# Side-chain replacements in a minibinder against 2-aminoethylphosphonate--pyruvate transaminase

A surface that sets carboxylates beside nonpolar side chains and exposed backbone poses a mixed chemical problem: a binder must cover the nonpolar groups while compensating the polar ones for the water they lose. The site studied here, on 2-aminoethylphosphonate--pyruvate transaminase from Bacillota, was such a surface. All structures and changes in binding were computed rather than measured.

Target sequence: MSTYKLLTPGPLTVSDSVRAAMDFDHCTWDDEYKQITQDIRQGILDIAQVVDQDYTCVLVQGSGTYGVEALIDTMVSPDDCLMVIRNGVYGDRIKEIADYAKLNVVDCPVAIDQVPDLDQIDQLLIENPQITHVIAVHSETTTGLLNPIEAIADRVKAHDKIFFADTISSFGGIPIDFTNIDGFVGSSNKCIQGVPGFAIVVVKRDLLADRAHNASTLSLDLYGQNQTLDQDHGKWRFTSPTHSVVAFNQALKEFKEEGGVTARHQRYAKNQEILSQGLKALGFKTFIPDLYQGPIITTFLYPEDRDISFQDMYDYIKSRGYVIYPGKLTDIDTFRIGNIGEIYPEDMEKVIAIMKEYLEGK

Starting binder, 78 residues: MRRRRPLEDIPLREDAAREVYERRGGKGILSPRIFERVLERLRASKSFEEFYDAVMSDSSLPYLNWNFRKRLAKYGRR

Computed backbone of the complex, before any changes:
Amino acid sequence: MSTYKLLTPGPLTVSDSVRAAMDFDHCTWDDEYKQITQDIRQGILDIAQVVDQDYTCVLVQGSGTYGVEALIDTMVSPDDCLMVIRNGVYGDRIKEIADYAKLNVVDCPVAIDQVPDLDQIDQLLIENPQITHVIAVHSETTTGLLNPIEAIADRVKAHDKIFFADTISSFGGIPIDFTNIDGFVGSSNKCIQGVPGFAIVVVKRDLLADRAHNASTLSLDLYGQNQTLDQDHGKWRFTSPTHSVVAFNQALKEFKEEGGVTARHQRYAKNQEILSQGLKALGFKTFIPDLYQGPIITTFLYPEDRDISFQDMYDYIKSRGYVIYPGKLTDIDTFRIGNIGEIYPEDMEKVIAIMKEYLEGK
Amino acid sequence: MRRRRPLEDIPLREDAAREVYERRGGKGILSPRIFERVLERLRASKSFEEFYDAVMSDSSLPYLNWNFRKRLAKYGRR
């Protein structure tokens, strides 16, 4: 009977108007629909503060992982070498994508609760001059850790290498300086607050032009997809997820009305601060060092003096209108609470109060 | 409803910001060019509240969480 709000890292709770925008079946050949596609592509570039002459925005059917795979498949050839910086499940997934594609890989594993050592990155680049591309995850939602992708990008560019960032869980919700980021990935169901359906891949036009024939798959070939989007003024090369596209267009309008990345970031950061301080006051601890905590999702340890079943706690909180998320760590009992979407400071206060009630004996 | 916690009047210290950057984890998070932008905002601010607002309102700066911003303004409160 009752509905609930998602406190997960995406898909997330969207506005009623974003959901309502899907209540019409658009024709993919129609000029208004094509214009929606072009408005989305331009809106993404505007948020990134890059210009269409330098970067292109390519929309790809599928989840964010499809976008990462499209970027790698198109942009990294068998003659290239990709260094993968990984400190969580999503970095591990990038490594797995590269392995499936049988690419030359230099692995850069990092402890799950630490950011990469920037001097080690320099050392790896010096020791491995064959590295052509480097990729890292910005918001590692495995734990809630935020990697310093601008600092990483600056080191990579000092060695004249190409840097890609997986910004799926951060784009639109965290301000990012894209100066030394040659390509990045987003998703329709993350911080812009649309629904699942497509990935967003932004890449430098001159780099994409050099990859006209590199992709090994038809459906993930960014070069071909970009040509159709540009030449036919917003026609997708293959059938687009029209309902998700129009929902995202509405989400972009709401993003701008809120005040863009600055305002959304301030709300997400405030949510995380309230949540983190409130749960710490109840005896919970956060898993990662405070300096690395991002404003998207927080991993909590249970209080040492309590015997708490995640499923029991989950059911209690859900019965009161919120859904939290399980921990992603194999050796440590944890849980996660996301604070993005149509989620406001008063939602964080309610969750803290619900958790307090639960601890007091329900 | 809990109201937002008031910002404390924390003294602004450029030498504290440099200490945090050089010795307390800042170099692991910020490139030199980004840190210089943070210093520009600190120098232009008359109070911690003003510095906090300036950093949070500037989309050209990467995310700096509350604890880090506070440390950049003044290393350690005591």

In the starting model, binder Ser31, Arg33 and Arg37 met an acidic patch formed by target Asp154 and Asp177. Binder Met56 lay against target His265 and Gln266, while binder Tyr63 rested among target residues including Leu146, Ile174 and Pro295. Each mutant was made from the current lead, the best design to that point.

## Helix 3 and its surroundings

Lysine in place of Gly28, phenylalanine in place of Met56 and asparagine in place of Ser57 left the design a stronger predicted binder. Phe56 kept the packing against target His265 and Gln266 and reached Ala269, while its backbone hydrogen bond moved from Gln266 to His265. Asn57 hydrogen-bonded to target Gln266, which serine had only grazed, and Lys28 stayed marginal. The broad ring and longer amide plausibly fitted this target helix better, although neither was tested alone. This mutant became the current lead.

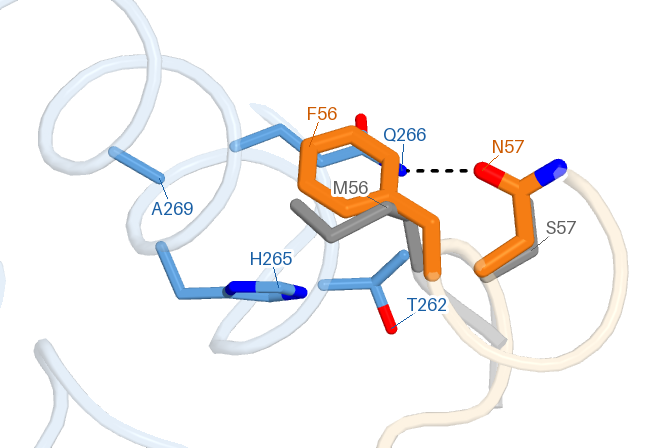
Phenylalanine in place of Met56 and asparagine in place of Ser57, with old side chains gray, new ones orange, and target Thr262, His265, Gln266 and Ala269 blue. In every panel, a dashed line is a polar contact in that particular model; the description keeps to bonds found in a majority of the models.

When the binder received arginine in place of Lys28, glutamate in place of Phe56 and alanine in place of Arg71, predicted binding stayed about level. Glu56 packed only against target Gln266, and Ala71 scarcely reached target Leu291. However, Arg28 hydrogen-bonded to target Tyr292, and binder Trp66 settled against target His265 and Gln266, perhaps offsetting the missing ring. The current lead was retained.

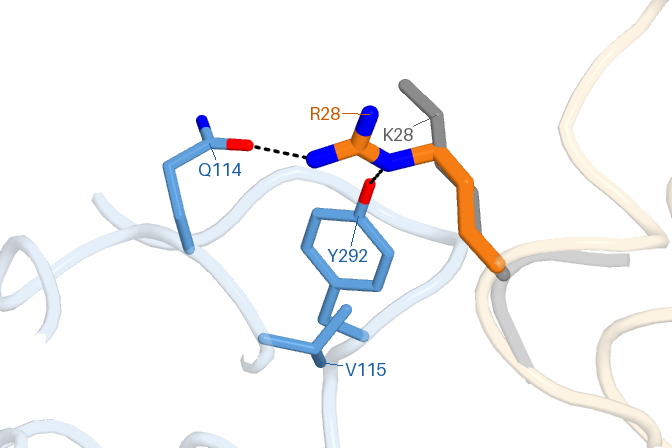
Arginine in place of Lys28, with target Gln114, Val115 and Tyr292.

In terms of predicted binding, isoleucine in place of Asn57 and valine in place of Pro62 made the binder far inferior to the current lead. Ile57 touched target Thr262 but could not supply the amide's hydrogen bond to Gln266. Position 62 shifted from target Glu150 to Pro175 and His265, and binder Arg33, Phe56 and Tyr63 each lost some contact. Removing the amide and the rigid proline together may have unsettled the binder's seating.

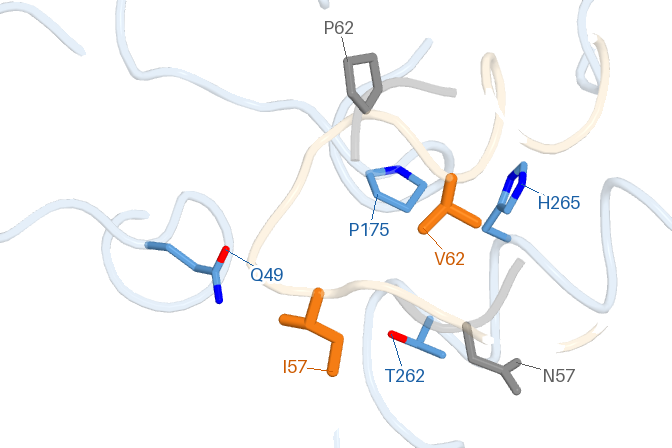
Valine in place of Pro62 and isoleucine in place of Asn57, with the old binder laid onto the new pose beside target Gln49, Pro175, Thr262 and His265.

The computed effect of serine in place of Arg33, arginine in place of Asn57 and proline in place of Ser59 was a large drop in target engagement. No reliable bound arrangement emerged. In the current lead, Arg33 formed salt bridges with target Asp154 and Asp177, while binder Asn57 and Ser59 hydrogen-bonded to target Gln266 and Thr262, respectively. Disturbing polar pairings on both sides of the site probably contributed.

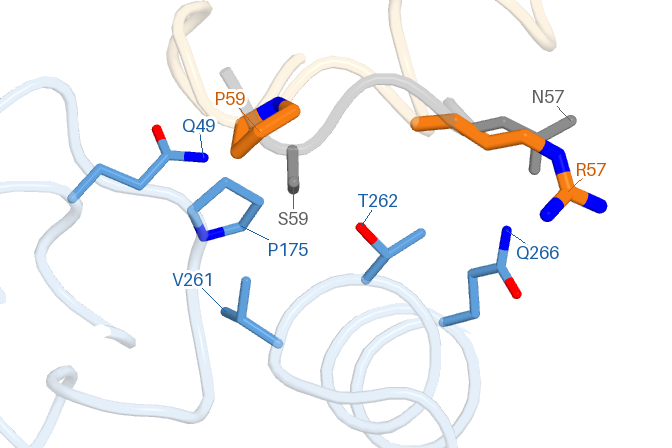
Proline in place of Ser59 and arginine in place of Asn57, with target Gln49, Pro175, Val261, Thr262 and Gln266.

Valine in place of Phe56, lysine in place of Leu64 and isoleucine in place of Arg71 left a much weaker predicted binder. Val56 reached only target Gln266, Ile71 lost target Leu291, and neither residue at position 64 held a steady contact. Similar losses had been tolerated with Glu56 and Ala71, so they did not explain the drop alone. The new charge at position 64, or the lack of compensating contacts, may have mattered.

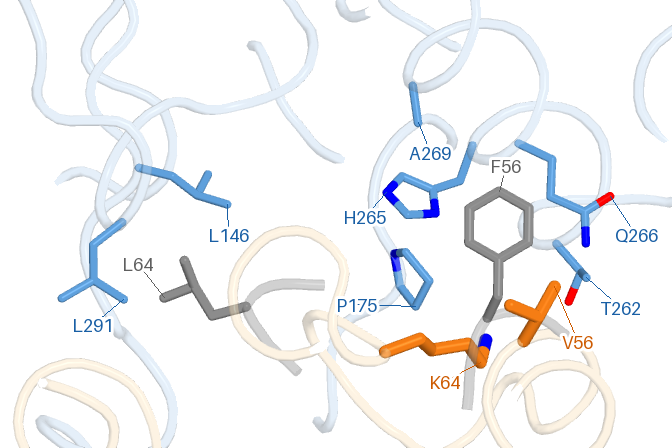
Valine in place of Phe56 and lysine in place of Leu64, with target residues including Leu146, His265, Gln266 and Ala269.

## The acidic patch and the aromatic contacts

With lysine in place of Arg37 and histidine in place of Tyr63, predicted binding held roughly steady. Lys37 preserved the salt bridge to target Asp177, suggesting that either cation could serve. His63 gave up target Ile174, Pro175 and Ala269, but kept Leu146, His265 and Pro295 and added a hydrogen bond to His265. That bond, with new packing by binder Lys28 and Trp66, may have made up for the smaller ring. Neither replacement was carried forward.

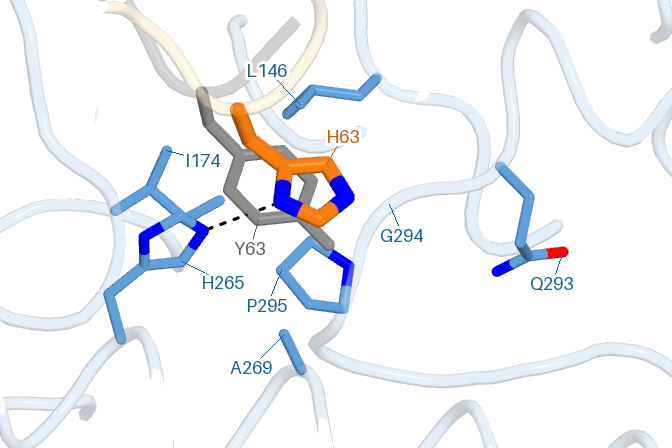
Histidine in place of Tyr63, with target residues including Leu146, Ile174, His265 and Pro295.

For modelled binding, leucine in place of Arg33 and histidine in place of Phe56 put the mutant far below the current lead. It could not be placed on the target with confidence. Leucine offered no charge to target Asp154 and Asp177, and histidine was more polar than the ring that had covered target Ala269. Because position 56 had once accepted glutamate, the missing arginine seemed the likelier cause.

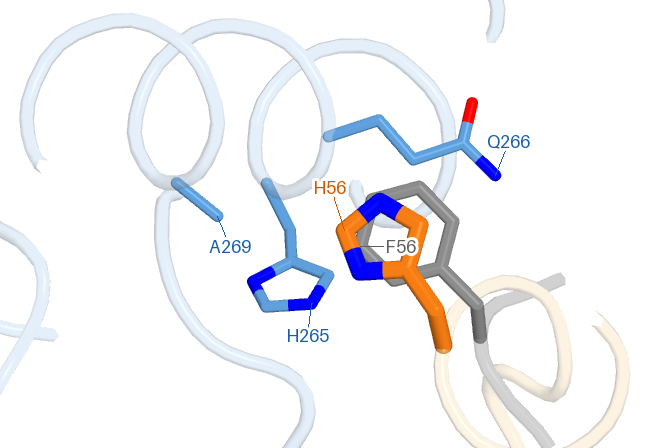
Histidine in place of Phe56, with target His265, Gln266 and Ala269.

The predicted effect of tyrosine in place of Arg33 and histidine in place of Asn67 was sharply reduced engagement. The bound geometry was uncertain. Tyrosine could donate a hydrogen bond but could not reproduce arginine's salt bridges, again suggesting a need for positive charge. Binder Asn67 had lain against target Leu291, however, and its replacement may also have contributed.

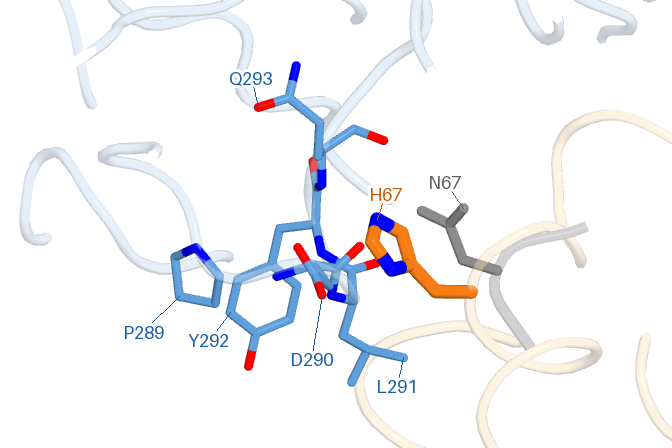
Histidine in place of Asn67, with the mutant laid onto the earlier design's pose beside target Pro289 through Gln293.

Tyrosine in place of Ser31, asparagine in place of Phe56 and isoleucine in place of Arg71 left the binder far weaker in the predictions. No dependable complex was obtained. Ser31 had fitted against target Ala151 and hydrogen-bonded to Asp154, where a bulky phenol might not fit. The other replacements may have eroded packing around target His265 and Leu291.

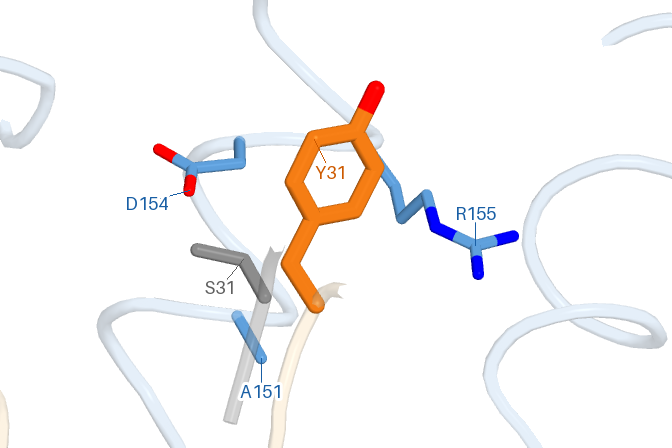
Tyrosine in place of Ser31, with target Ala151, Asp154 and Arg155.

## The loops and helix 4

When the binder carried glycine in place of Lys46 and valine in place of Arg69, predicted binding went up. Neither position touched the target steadily before or after, so the contacts did not explain the gain. Greater loop freedom or reduced positive charge might have acted indirectly. This mutant became the current lead.

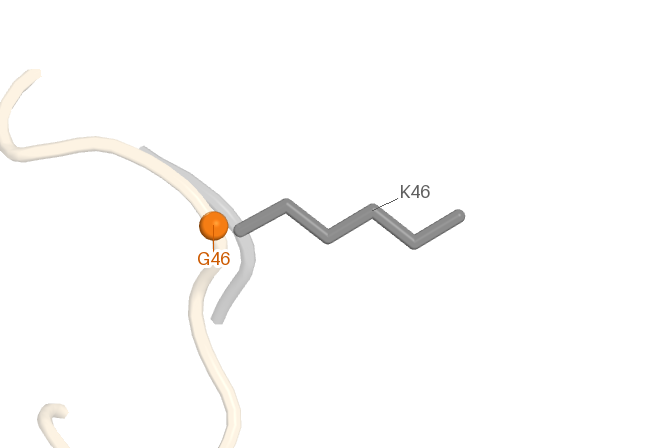
Glycine in place of Lys46, with no target residue near enough to be drawn.

As for expected binding, valine in place of Arg33, tyrosine in place of Asn57 and isoleucine in place of Leu64 made the mutant much poorer than the current lead. Its position on the target was unresolved. Valine removed the charge facing the target aspartates, tyrosine displaced the amide bonded to target Gln266, and isoleucine reshaped a side chain that now rested on target Leu146 and Pro148. The result matched the other Arg33 mutants without isolating that position.

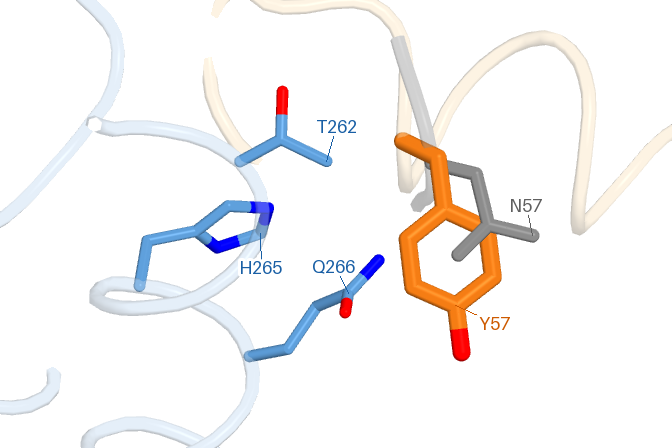
Tyrosine in place of Asn57, with the mutant laid onto the earlier design's pose beside target Thr262, His265 and Gln266.

The modelled effect of asparagine in place of Ser31, phenylalanine in place of Pro62 and glycine in place of Asn67 was a steep fall in engagement. No trustworthy binding mode was found. In the current lead, Asn67 hydrogen-bonded to the backbone of target Asp290, Leu291 and Gln293, a role for which glycine had no side chain. The larger residues may also have crowded target Asp154 beside position 31, and target Glu150 and Asp177 beside position 62.

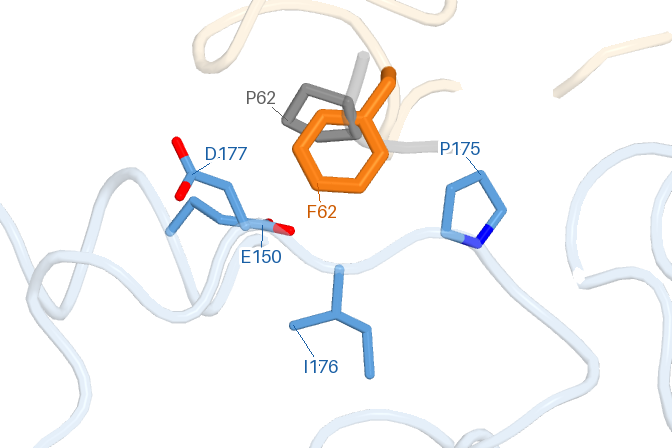
Phenylalanine in place of Pro62, with target Glu150, Pro175, Ile176 and Asp177.

Glutamine in place of Lys27, aspartate in place of Leu30 and glutamate in place of Lys74 left a far weaker predicted binder. Its contacts could not be assigned reliably. Binder Lys27 and Leu30 had only brushed target Leu118 and Ala151, respectively, whereas Lys74 had formed a salt bridge with target Asp290. Every replacement made the binder more negative, which may have been unfavorable near the target's carboxylates.

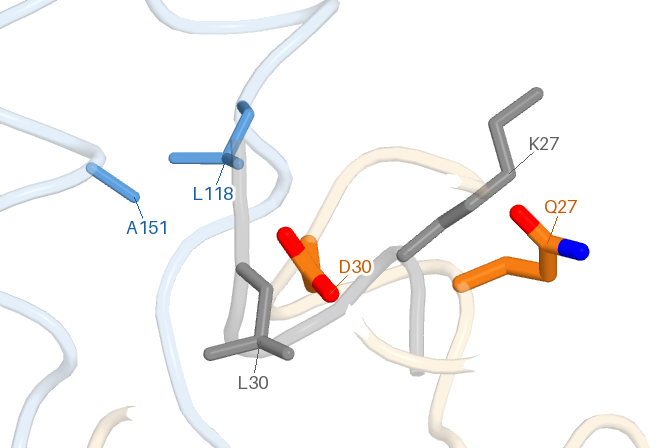
Aspartate in place of Leu30 and glutamine in place of Lys27, with target Leu118 and Ala151.

With leucine in place of Arg71, glutamate in place of Lys74 and glutamate in place of Arg78, predicted binding rose. Leu71 kept the packing against target Leu291, plausibly as a better nonpolar match, and position 78 remained without steady contact. Target Asp290 lost both its salt bridge and its backbone hydrogen bond with binder Asn67, so the contacts did not readily explain the gain. All three replacements were kept. The tolerance of Glu74 here suggested that Gln27 or Asp30 had harmed the preceding mutant.

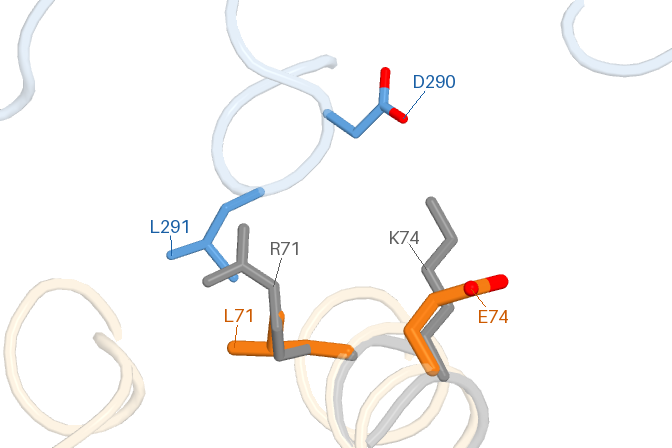
Leucine in place of Arg71 and glutamate in place of Lys74, with target Asp290 and Leu291.

## The interface as a whole

This last mutant was the best design overall and was predicted to bind far better than the start, with a confidently modelled interface. It carried the new residues Lys28, Gly46, Phe56, Asn57, Val69, Leu71, Glu74 and Glu78.

Final binder: MRRRRPLEDIPLREDAAREVYERRGGKKILSPRIFERVLERLRASGSFEEFYDAVFNDSSLPYLNWNFVKLLAEYGRE

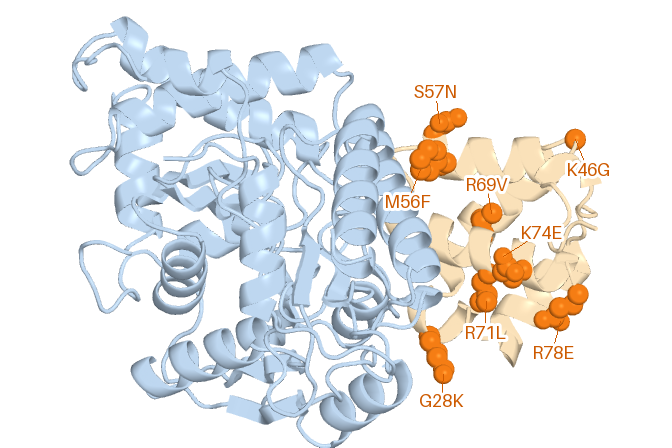
The final complex, with the target pale blue, the binder pale orange and side chains that differ from the start as orange spheres.

Because replacements always came in groups, preferences at single positions remained inferences. Opposite target Asp154 and Asp177, the predictions favored a binder with a small hydrogen-bonding residue at 31, arginine at 33, and arginine or lysine at 37. Along target Thr262 to Ala269, they favored phenylalanine at 56 beside the compact polar Asn57 and Ser59. Binder Pro62, a tyrosine or histidine ring at 63, and Leu64 suited the surface around target Leu146 and Glu150. Near target Leu291, the preferred binder offered Ile29 and Leu71 for packing and an amide at 67 for the exposed backbone.

The predictions argued against uncharged residues at binder position 33, added bulk at 31 or 57, and loss of Pro62 or Asn67. Added negative charge was disfavored in the loop spanning positions 27 to 30, but was accommodated near the binder's C terminus.